Q: The target is the protein with UniProt accession A7UA95.

Target sequence: ASLSLLSISDLVPDLQFIFFWMSNAIEILYFIQQKSPAYMQTIELMDDKAGSKESLLSATISANEEAMTILEEVIMYTFQQCVYYITKTLYVVLPGLLDCNPFGTEPSSEQCRRAAGVCVCAVCVMPEAVRRVVSVFQTTSDLLQQYQVHSEIQSQMFAYLFFFTNVSLFNQLIDKGPARGWFQRSRVLQIQASVKILLDWAKGAGHNHLAQKFFAKFCSTVTILASPPQQLSQMSWKALCAEHPSLKPVQLHRILTQYQLMAELGPLPIWQPSSEDEAYIYRTVDLLESFENH

Starting binder: SMTYYVIIRTDNPEDLERIAERLRELAREMGLRVEEVIREGDTLFVIIKGTPEQVERFRREVEEWLKSQGIDARVVVLEV

The two are predicted to dock like this:
């Protein structure tokens, strides 16, 4: 029996039901929007000898407004339900990205050249933890396509999923990273490789722009942490802020503090905050991100 | 010039120091920049900066050297 109670596959029947009704509501809404002007024009061309034309127009407008309101509420409710089920699964599986080793599993023979005991691979192996995360995104994509959900709604859904992924991973890294050893040099390289697998999925699925926008804070964090010490120590605070605008001063300061400790660069401060940022590097209320800042 | 991770894992961790010394020597000979070398357990993480052509040549030289030394190793080369 499966021990994976929070696998996205266990939620597929519920998600199929919700996507079915969301897609139907979107199609009906689109139909009303596309056909209503033509129908109103037909009414306007009618012979008004019986005096009923104004009453028919008024009833048609009222019925359209009521129908559109109901459909918009159905779309919003079903969207929120999809997001609820998907992010519940994401919340459980995302922390595994911080603990897995994408360099440690055996690559398939097709992706690996082997000669006299040396195996050379051009790609990372997808750890189970990464596969679980990618599976959530892939299953969501498959369901949206299966039910032919409007592209605007698909974009909003993936925007939210990347935002949720960003907040979840960033907050866990900042909050638990010191105790879990997630700031160690080798660990950060492994995390970066795992994130690259998810970003490659996003690119292949046509969502690269959404990932770049909504997953930016965590990706910037990992990029900084993965930088070689000689390279990073030569960058000014201002240059780092310019390259990583998604990071608040308190967040950048915390990341650089952990970096300096783990890279053993001594106790003396390397990066001097700008005068305008200096007041903000200790604002702990701004350290973690809110899931509500969508 | 691009950044690459060269990850080498072997069943004989005592070989890692010798592997690291060779990789630094080879990179120096080829004009590649070795940005960082990290050893953890049975694994060596080498960060280098170079062109794709330089890194492909580096990969081939490393593979040949490991073979000549009889070192069983898994090598991952990843462009970052």
């Amino acid at each position: 029996a499966s021990l994976s109670l929070l696998s996205i596959s266990d939620l597929v029947p519920d998600l199929q039901f919700i996507f079915f009704w969301m897609s139907n509501a979107i199609e009906i809404l689109y139909f009303i929007q596309q056909k209503s002007p033509a129908y109103m024009q037909t009414i306007e061309l009618m012979d008004d000898k019986a005096g009923s034309k104004e009453s028919l127009l008024s009833a048609t407008i009222s019925a359209n407004e009521e129908a559109m309101t109901i459909l918009e509420e159905v779309i919003m409710y079903t969207f929120q339900q999809c997001v609820y089920y998907i992010t519940k699964t994401l919340y459980v599986v995302l922390p595994g990205l911080l603990d897995c080793n994408p360099f440690g599993t055996e690559p398939s023979s097709e992706q690996c050249r082997r000669a006299a005991g040396v195996c050379v691979c051009a790609v990372c192996v997808m750890p189970e933890a990464v596969r679980r995360v990618v599976s959530v995104f892939q299953t969501t994509s498959d369901l949206l396509q299966q039910y032919q959900v409007h592209s605007e709604i698909q974009s909003q859904m993936f925007a939210y999923l990347f935002f949720f992924t960003n907040v979840s991973l960033f907050n866990q890294l900042i909050d638990k990273g010191p105790a879990r050893g997630w700031f160690q040099r080798s660990r950060v390289l492994q995390i970066q490789a795992s994130v690259k697998i998810l970003l490659d999925w996003a690119k292949g699925a046509g969502h690269n722009h959404l990932a770049q926008k909504f997953f930016a804070k965590f990706c910037s964090t990992v990029t900084i942490l993965a930088s070689p010490p000689q390279q990073l120590s030569q960058m000014s605070w201002k240059a780092l802020c310019a390259e990583h605008p998604s990071l608040k001063p308190v967040q950048l300061h915390r990341i650089l503090t952990q970096y300096q400790l783990m890279a053993e660069l001594g106790p003396l401060p390397i990066w001097q905050p700008s005068s305008e940022d200096e007041a903000y590097i200790y604002r702990t209320v701004d350290l973690l991100e809110s899931f509500e800042n969508h | 010039s691009m950044t690459y991770y060269v990850i080498i894992r072997t069943d004989n961790p005592e070989d890692l120091e010798r592997i690291a010394e060779r990789l630094r020597e080879l990179a120096r000979e080829m004009g590649l920049r070795v940005e960082e070398v990290i050893r953890e357990g049975d694994t060596l993480f080498v960060i280098i900066k170079g062109t794709p052509e330089q890194v492909e040549r580096f990969r081939r030289e490393v593979e040949e050297w490991l073979k000549s030394q009889g070192i069983d190793a898994r090598v991952v080369v990843l462009e970052v």

A: All structures and binding effects here are computed predictions, not measurements.

Q: What happens on swapping binder isoleucine 7 to phenylalanine and phenylalanine 45 to leucine?

A: The predicted effect is negative, so the starting binder remains the reference, the design each round builds on. Leu45 loses the old ring's contacts with target Phe103 and Gln190. Phe7 reaches both, but the binder shifts, so a neighbouring ring may be a poor substitute.

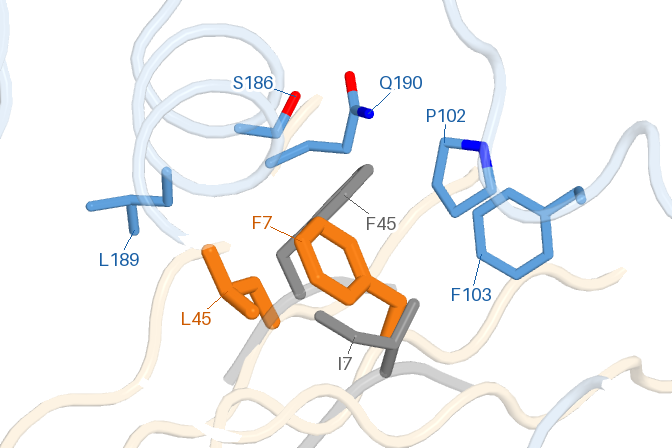
Isoleucine 7 to phenylalanine and phenylalanine 45 to leucine, with old side chains gray, new ones orange, and target residues including Phe103 and Gln190 blue. Only one of the repeated predictions is pictured each time, with dashes for its possible hydrogen bonds; only those that persist from model to model count as bonds in the text.

Q: And arginine 9 to leucine, threonine 43 to tyrosine and phenylalanine 45 to leucine?

A: The modelled interaction gets much weaker. The swaps remove the Phe45 ring and Arg9's hydrogen bond to the backbone of target Gly104, but the binder cannot be placed reliably, leaving its new contacts unknown.

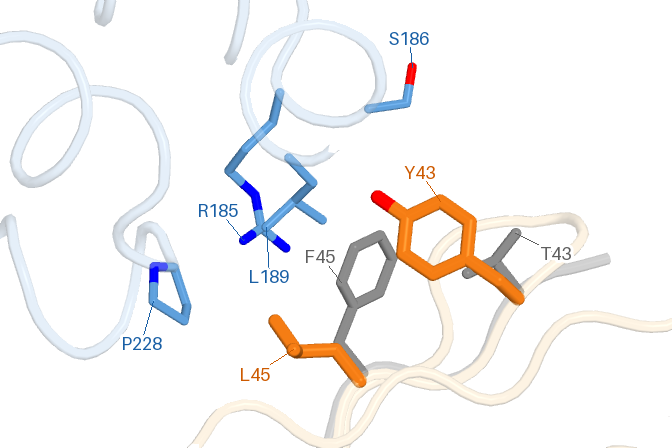
Phenylalanine 45 to leucine and threonine 43 to tyrosine near target Ser186 and Leu189, with the old binder overlaid on the new pose.

Q: What about glutamate 35 to asparagine, phenylalanine 45 to methionine and glutamate 63 to arginine?

A: The predicted effect is strongly negative, with no trustworthy arrangement to inspect. In the reference, Glu35 touches target Pro228 and Glu63 forms a salt bridge with target Arg113. Charge reversal at 63 could hurt, as could losing the ring at 45.

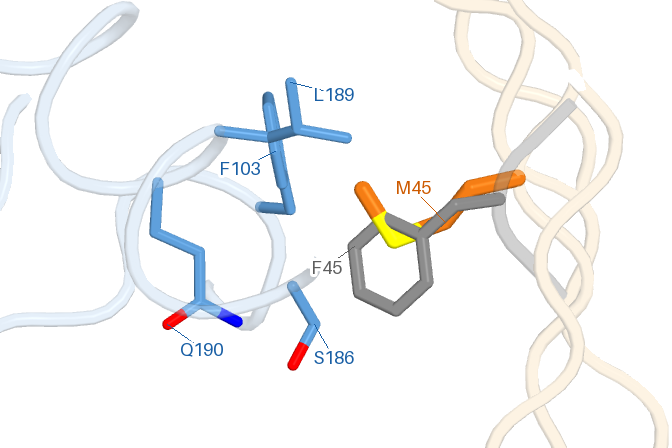
Phenylalanine 45 to methionine beside target Phe103 and Leu189.

Q: How does phenylalanine 45 to leucine fare with valine 76 to isoleucine?

A: Predicted binding gets much weaker. On the binder's third strand, Leu45 keeps target Phe103 and Leu189 but loses Ser186 and Gln190, while position 76 only grazes the target either way. Leucine probably underfills the site, though neither swap is isolated.

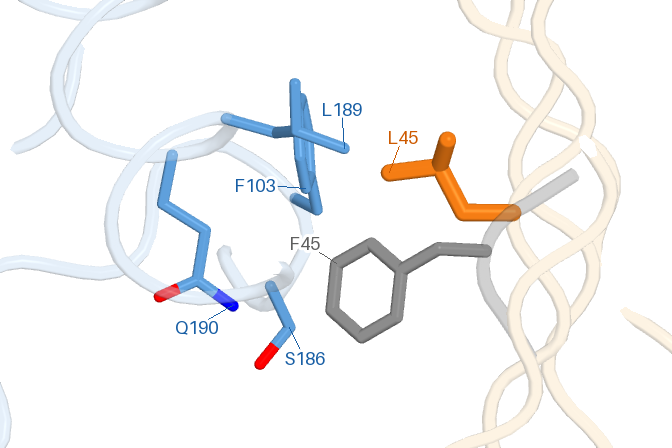
Phenylalanine 45 to leucine among target Phe103, Ser186, Leu189 and Gln190.

Q: Suppose a round combines isoleucine 7 to phenylalanine, phenylalanine 45 to leucine and isoleucine 47 to tyrosine?

A: A large negative effect is predicted. The original side chains form a hydrophobic patch against target Phe103 and Leu189. Redistributing their bulk may spoil the fit, but the new structure is too uncertain to tell.

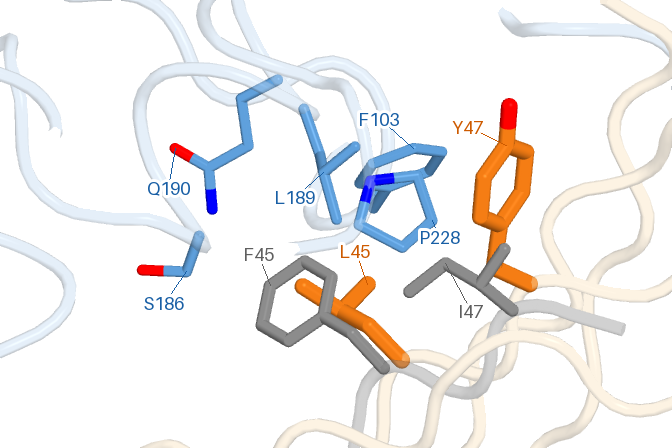
Phenylalanine 45 to leucine and isoleucine 47 to tyrosine near target Leu189 and Pro228.

Q: And threonine 43 to tyrosine, phenylalanine 45 to tyrosine and arginine 74 to threonine?

A: The predicted effect is positive, and all three swaps enter the reference. Where Thr43 has no steady contact, Tyr43 lies against target Phe103 and hydrogen-bonds to Asn101. Tyr45 keeps the ring's contacts and adds a hydrogen bond to target Gln190. Thr74 gives up the salt bridge to target Glu106, which binder Arg9 takes over. Rings with polar tips seem to suit this mixed surface, although no single swap can take the credit.

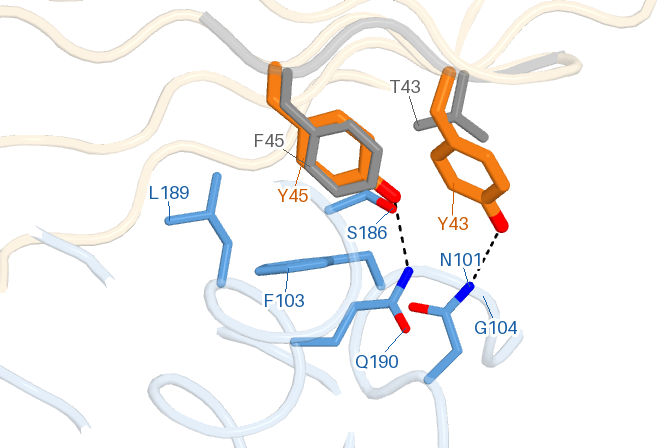
Threonine 43 and phenylalanine 45 to tyrosine beside target Asn101, Phe103 and Gln190.

Q: What comes of isoleucine 38 to leucine, glutamate 40 to glutamine and threonine 74 to arginine?

A: The predicted effect is neutral, so the reference stands. Leu38 still touches target Arg185, and Gln40 preserves the hydrogen bond to target Ser186. Arg74 adds hydrogen bonds to the backbone of target Phe103 and Thr105, without evident net benefit.

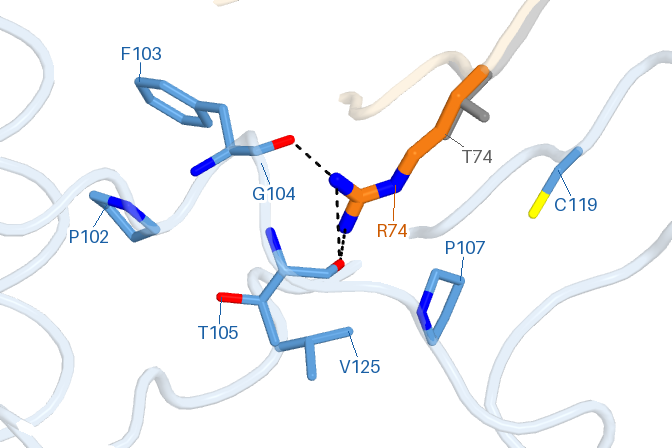
Threonine 74 to arginine near target Phe103, Thr105 and Pro107.

Q: How about tyrosine 5 to isoleucine, arginine 9 to histidine and aspartate 72 to threonine?

A: The modelled interaction gets weaker. Ile5 keeps target Leu189 but loses the hydrogen bond to Gln192, and His9 loses the salt bridge to target Glu106. Those first-strand losses plausibly outweigh loop residue Thr72's closer contact with target Gly117.

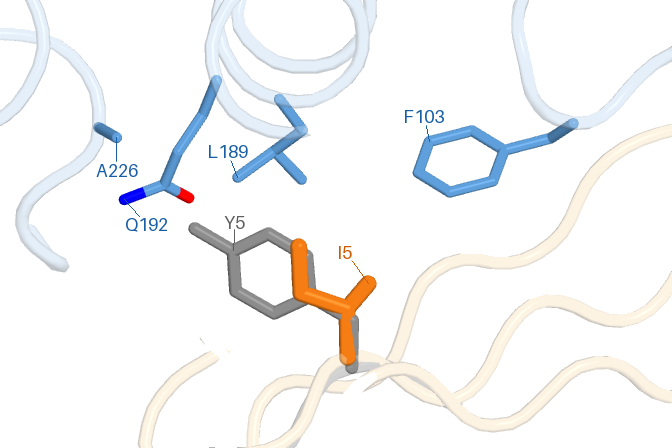
Tyrosine 5 to isoleucine beside target Leu189 and Gln192.

Q: What does valine 80 to phenylalanine do?

A: Its predicted effect is slightly positive, and it joins the reference. At the binder's end, valine touches target Gln192, whereas the larger ring also reaches Lys196, perhaps covering that lysine's hydrocarbon stem.

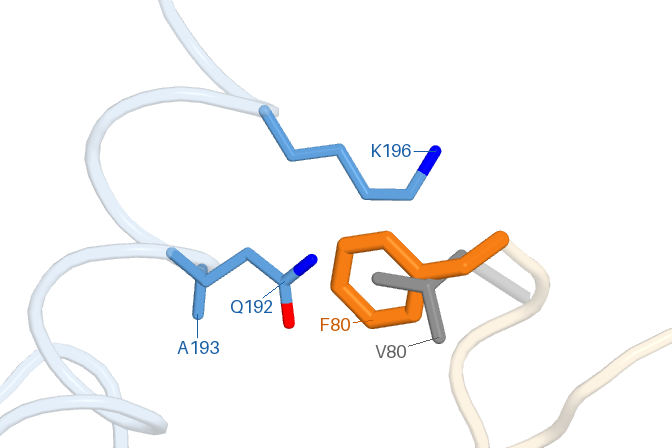
Valine 80 to phenylalanine near target Gln192 and Lys196.

Q: And isoleucine 7 to valine with leucine 78 to phenylalanine?

A: Here the predicted effect is negative. Val7 still touches target Phe103, while Phe78 trades target Val123 for Ala193 and Lys196. Binder Arg9's salt bridge also disappears, so the added bulk may disturb the wider fit.

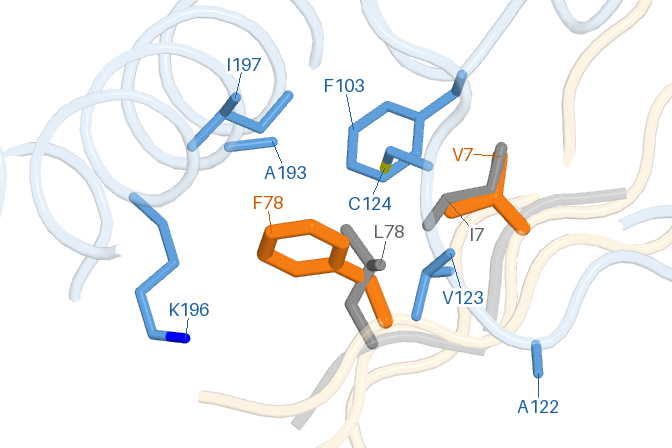
Leucine 78 to phenylalanine and isoleucine 7 to valine near target Phe103, Val123 and Lys196.

Q: What about isoleucine 7 to valine alone?

A: The modelled interaction is essentially unchanged, and the reference keeps isoleucine. Either side chain reaches target Phe103, which points to Phe78 as the previous round's problem.

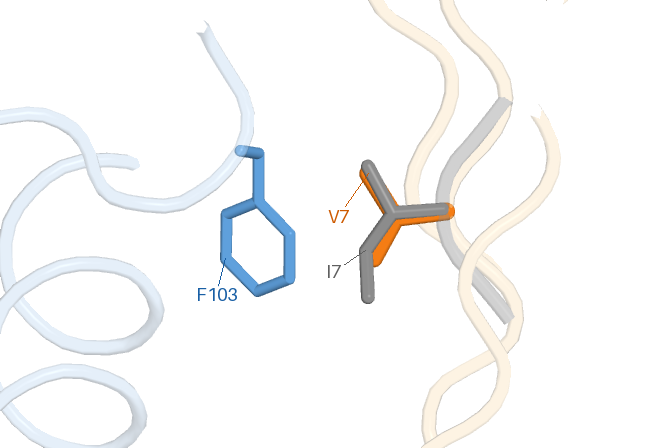
Isoleucine 7 to valine beside target Phe103.

Q: And threonine 74 to arginine alone?

A: The predicted effect is neutral, so threonine stays. Thr74 touches target Pro107; arginine adds hydrogen bonds to the target's backbone and a salt bridge to its Glu106. Binder Arg9 loses that same partner, possibly cancelling the gain.

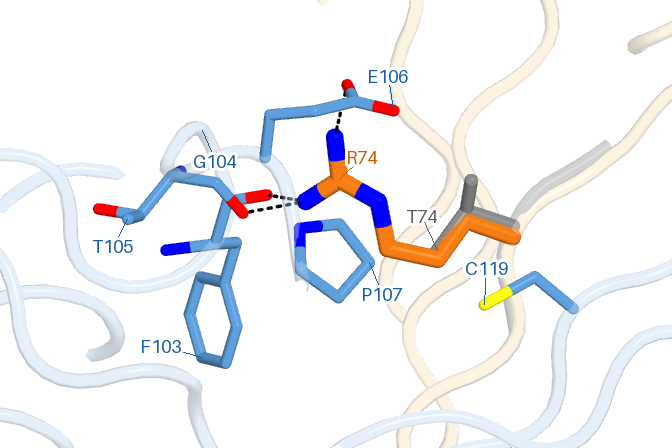
Threonine 74 to arginine near target Thr105, Glu106 and Pro107.

Q: How does isoleucine 7 to valine fare with alanine 73 to tryptophan?

A: Predicted binding gets slightly weaker. Val7 keeps its contact, but Ala73's backbone pairing with target Gly117 and Cys119 gives way to a hydrogen bond from Trp73 to target Ala116. The bulky ring probably disrupts the fourth strand's alignment.

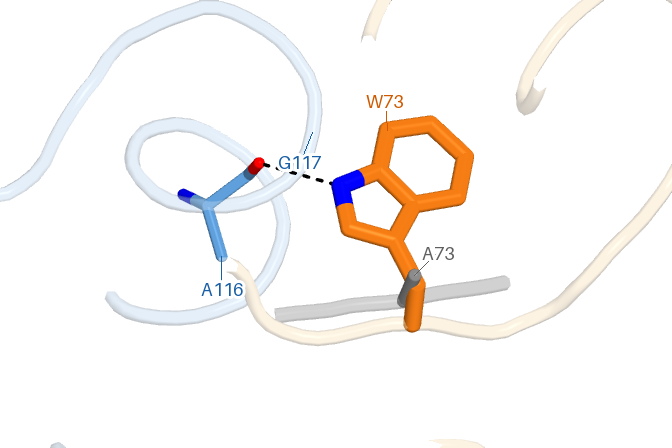
Alanine 73 to tryptophan beside target Ala116 and Gly117.

Q: What about isoleucine 7 to valine with threonine 74 to arginine?

A: The modelled interaction gets slightly stronger, and both swaps enter the reference. Val7 retains target Phe103, while Arg74 again bonds to the target's backbone and takes Glu106 from binder Arg9. The contacts do not explain why individually neutral swaps help together.

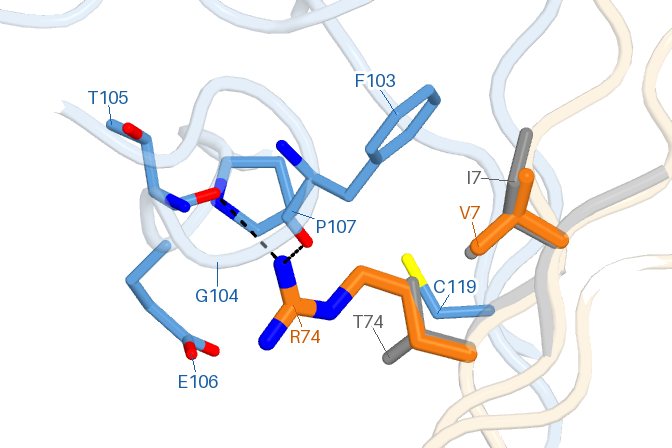
Threonine 74 to arginine and isoleucine 7 to valine near target Phe103 and Glu106.

Q: Which design comes out best overall?

A: The one carrying Val7, Tyr43, Tyr45 and Phe80, with Arg74 restored. Its predicted interaction is far stronger than the starting binder's, and its interface is confidently modelled.

Final sequence: SMTYYVVIRTDNPEDLERIAERLRELAREMGLRVEEVIREGDYLYVIIKGTPEQVERFRREVEEWLKSQGIDARVVVLEF

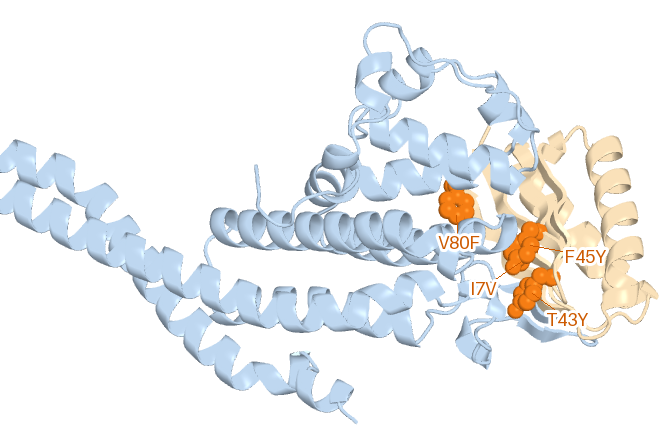
The whole final complex, with the target pale blue, the binder pale orange and side chains differing from the start as orange spheres.

Q: What does this target want from a binder?

A: The predictions favor a hydrophobic sheet face over target Phe103 and Leu189, with binder tyrosines at 5, 43 and 45 hydrogen-bonding to target Gln192, Asn101 and Gln190, respectively. They also favor aliphatic side chains at 7 and 78 and, slightly, phenylalanine at 80 and Arg74 paired with Val7. The backbone at binder positions 73, 75 and 77 pairs with target Gly117, Cys119 and Cys121, and a small residue at 73 appears to preserve that pairing.

They argue against phenylalanine at 78 and, mildly, tryptophan at 73. Every design lacking a ring at 45 also has weaker predicted binding, although that loss always comes with other swaps.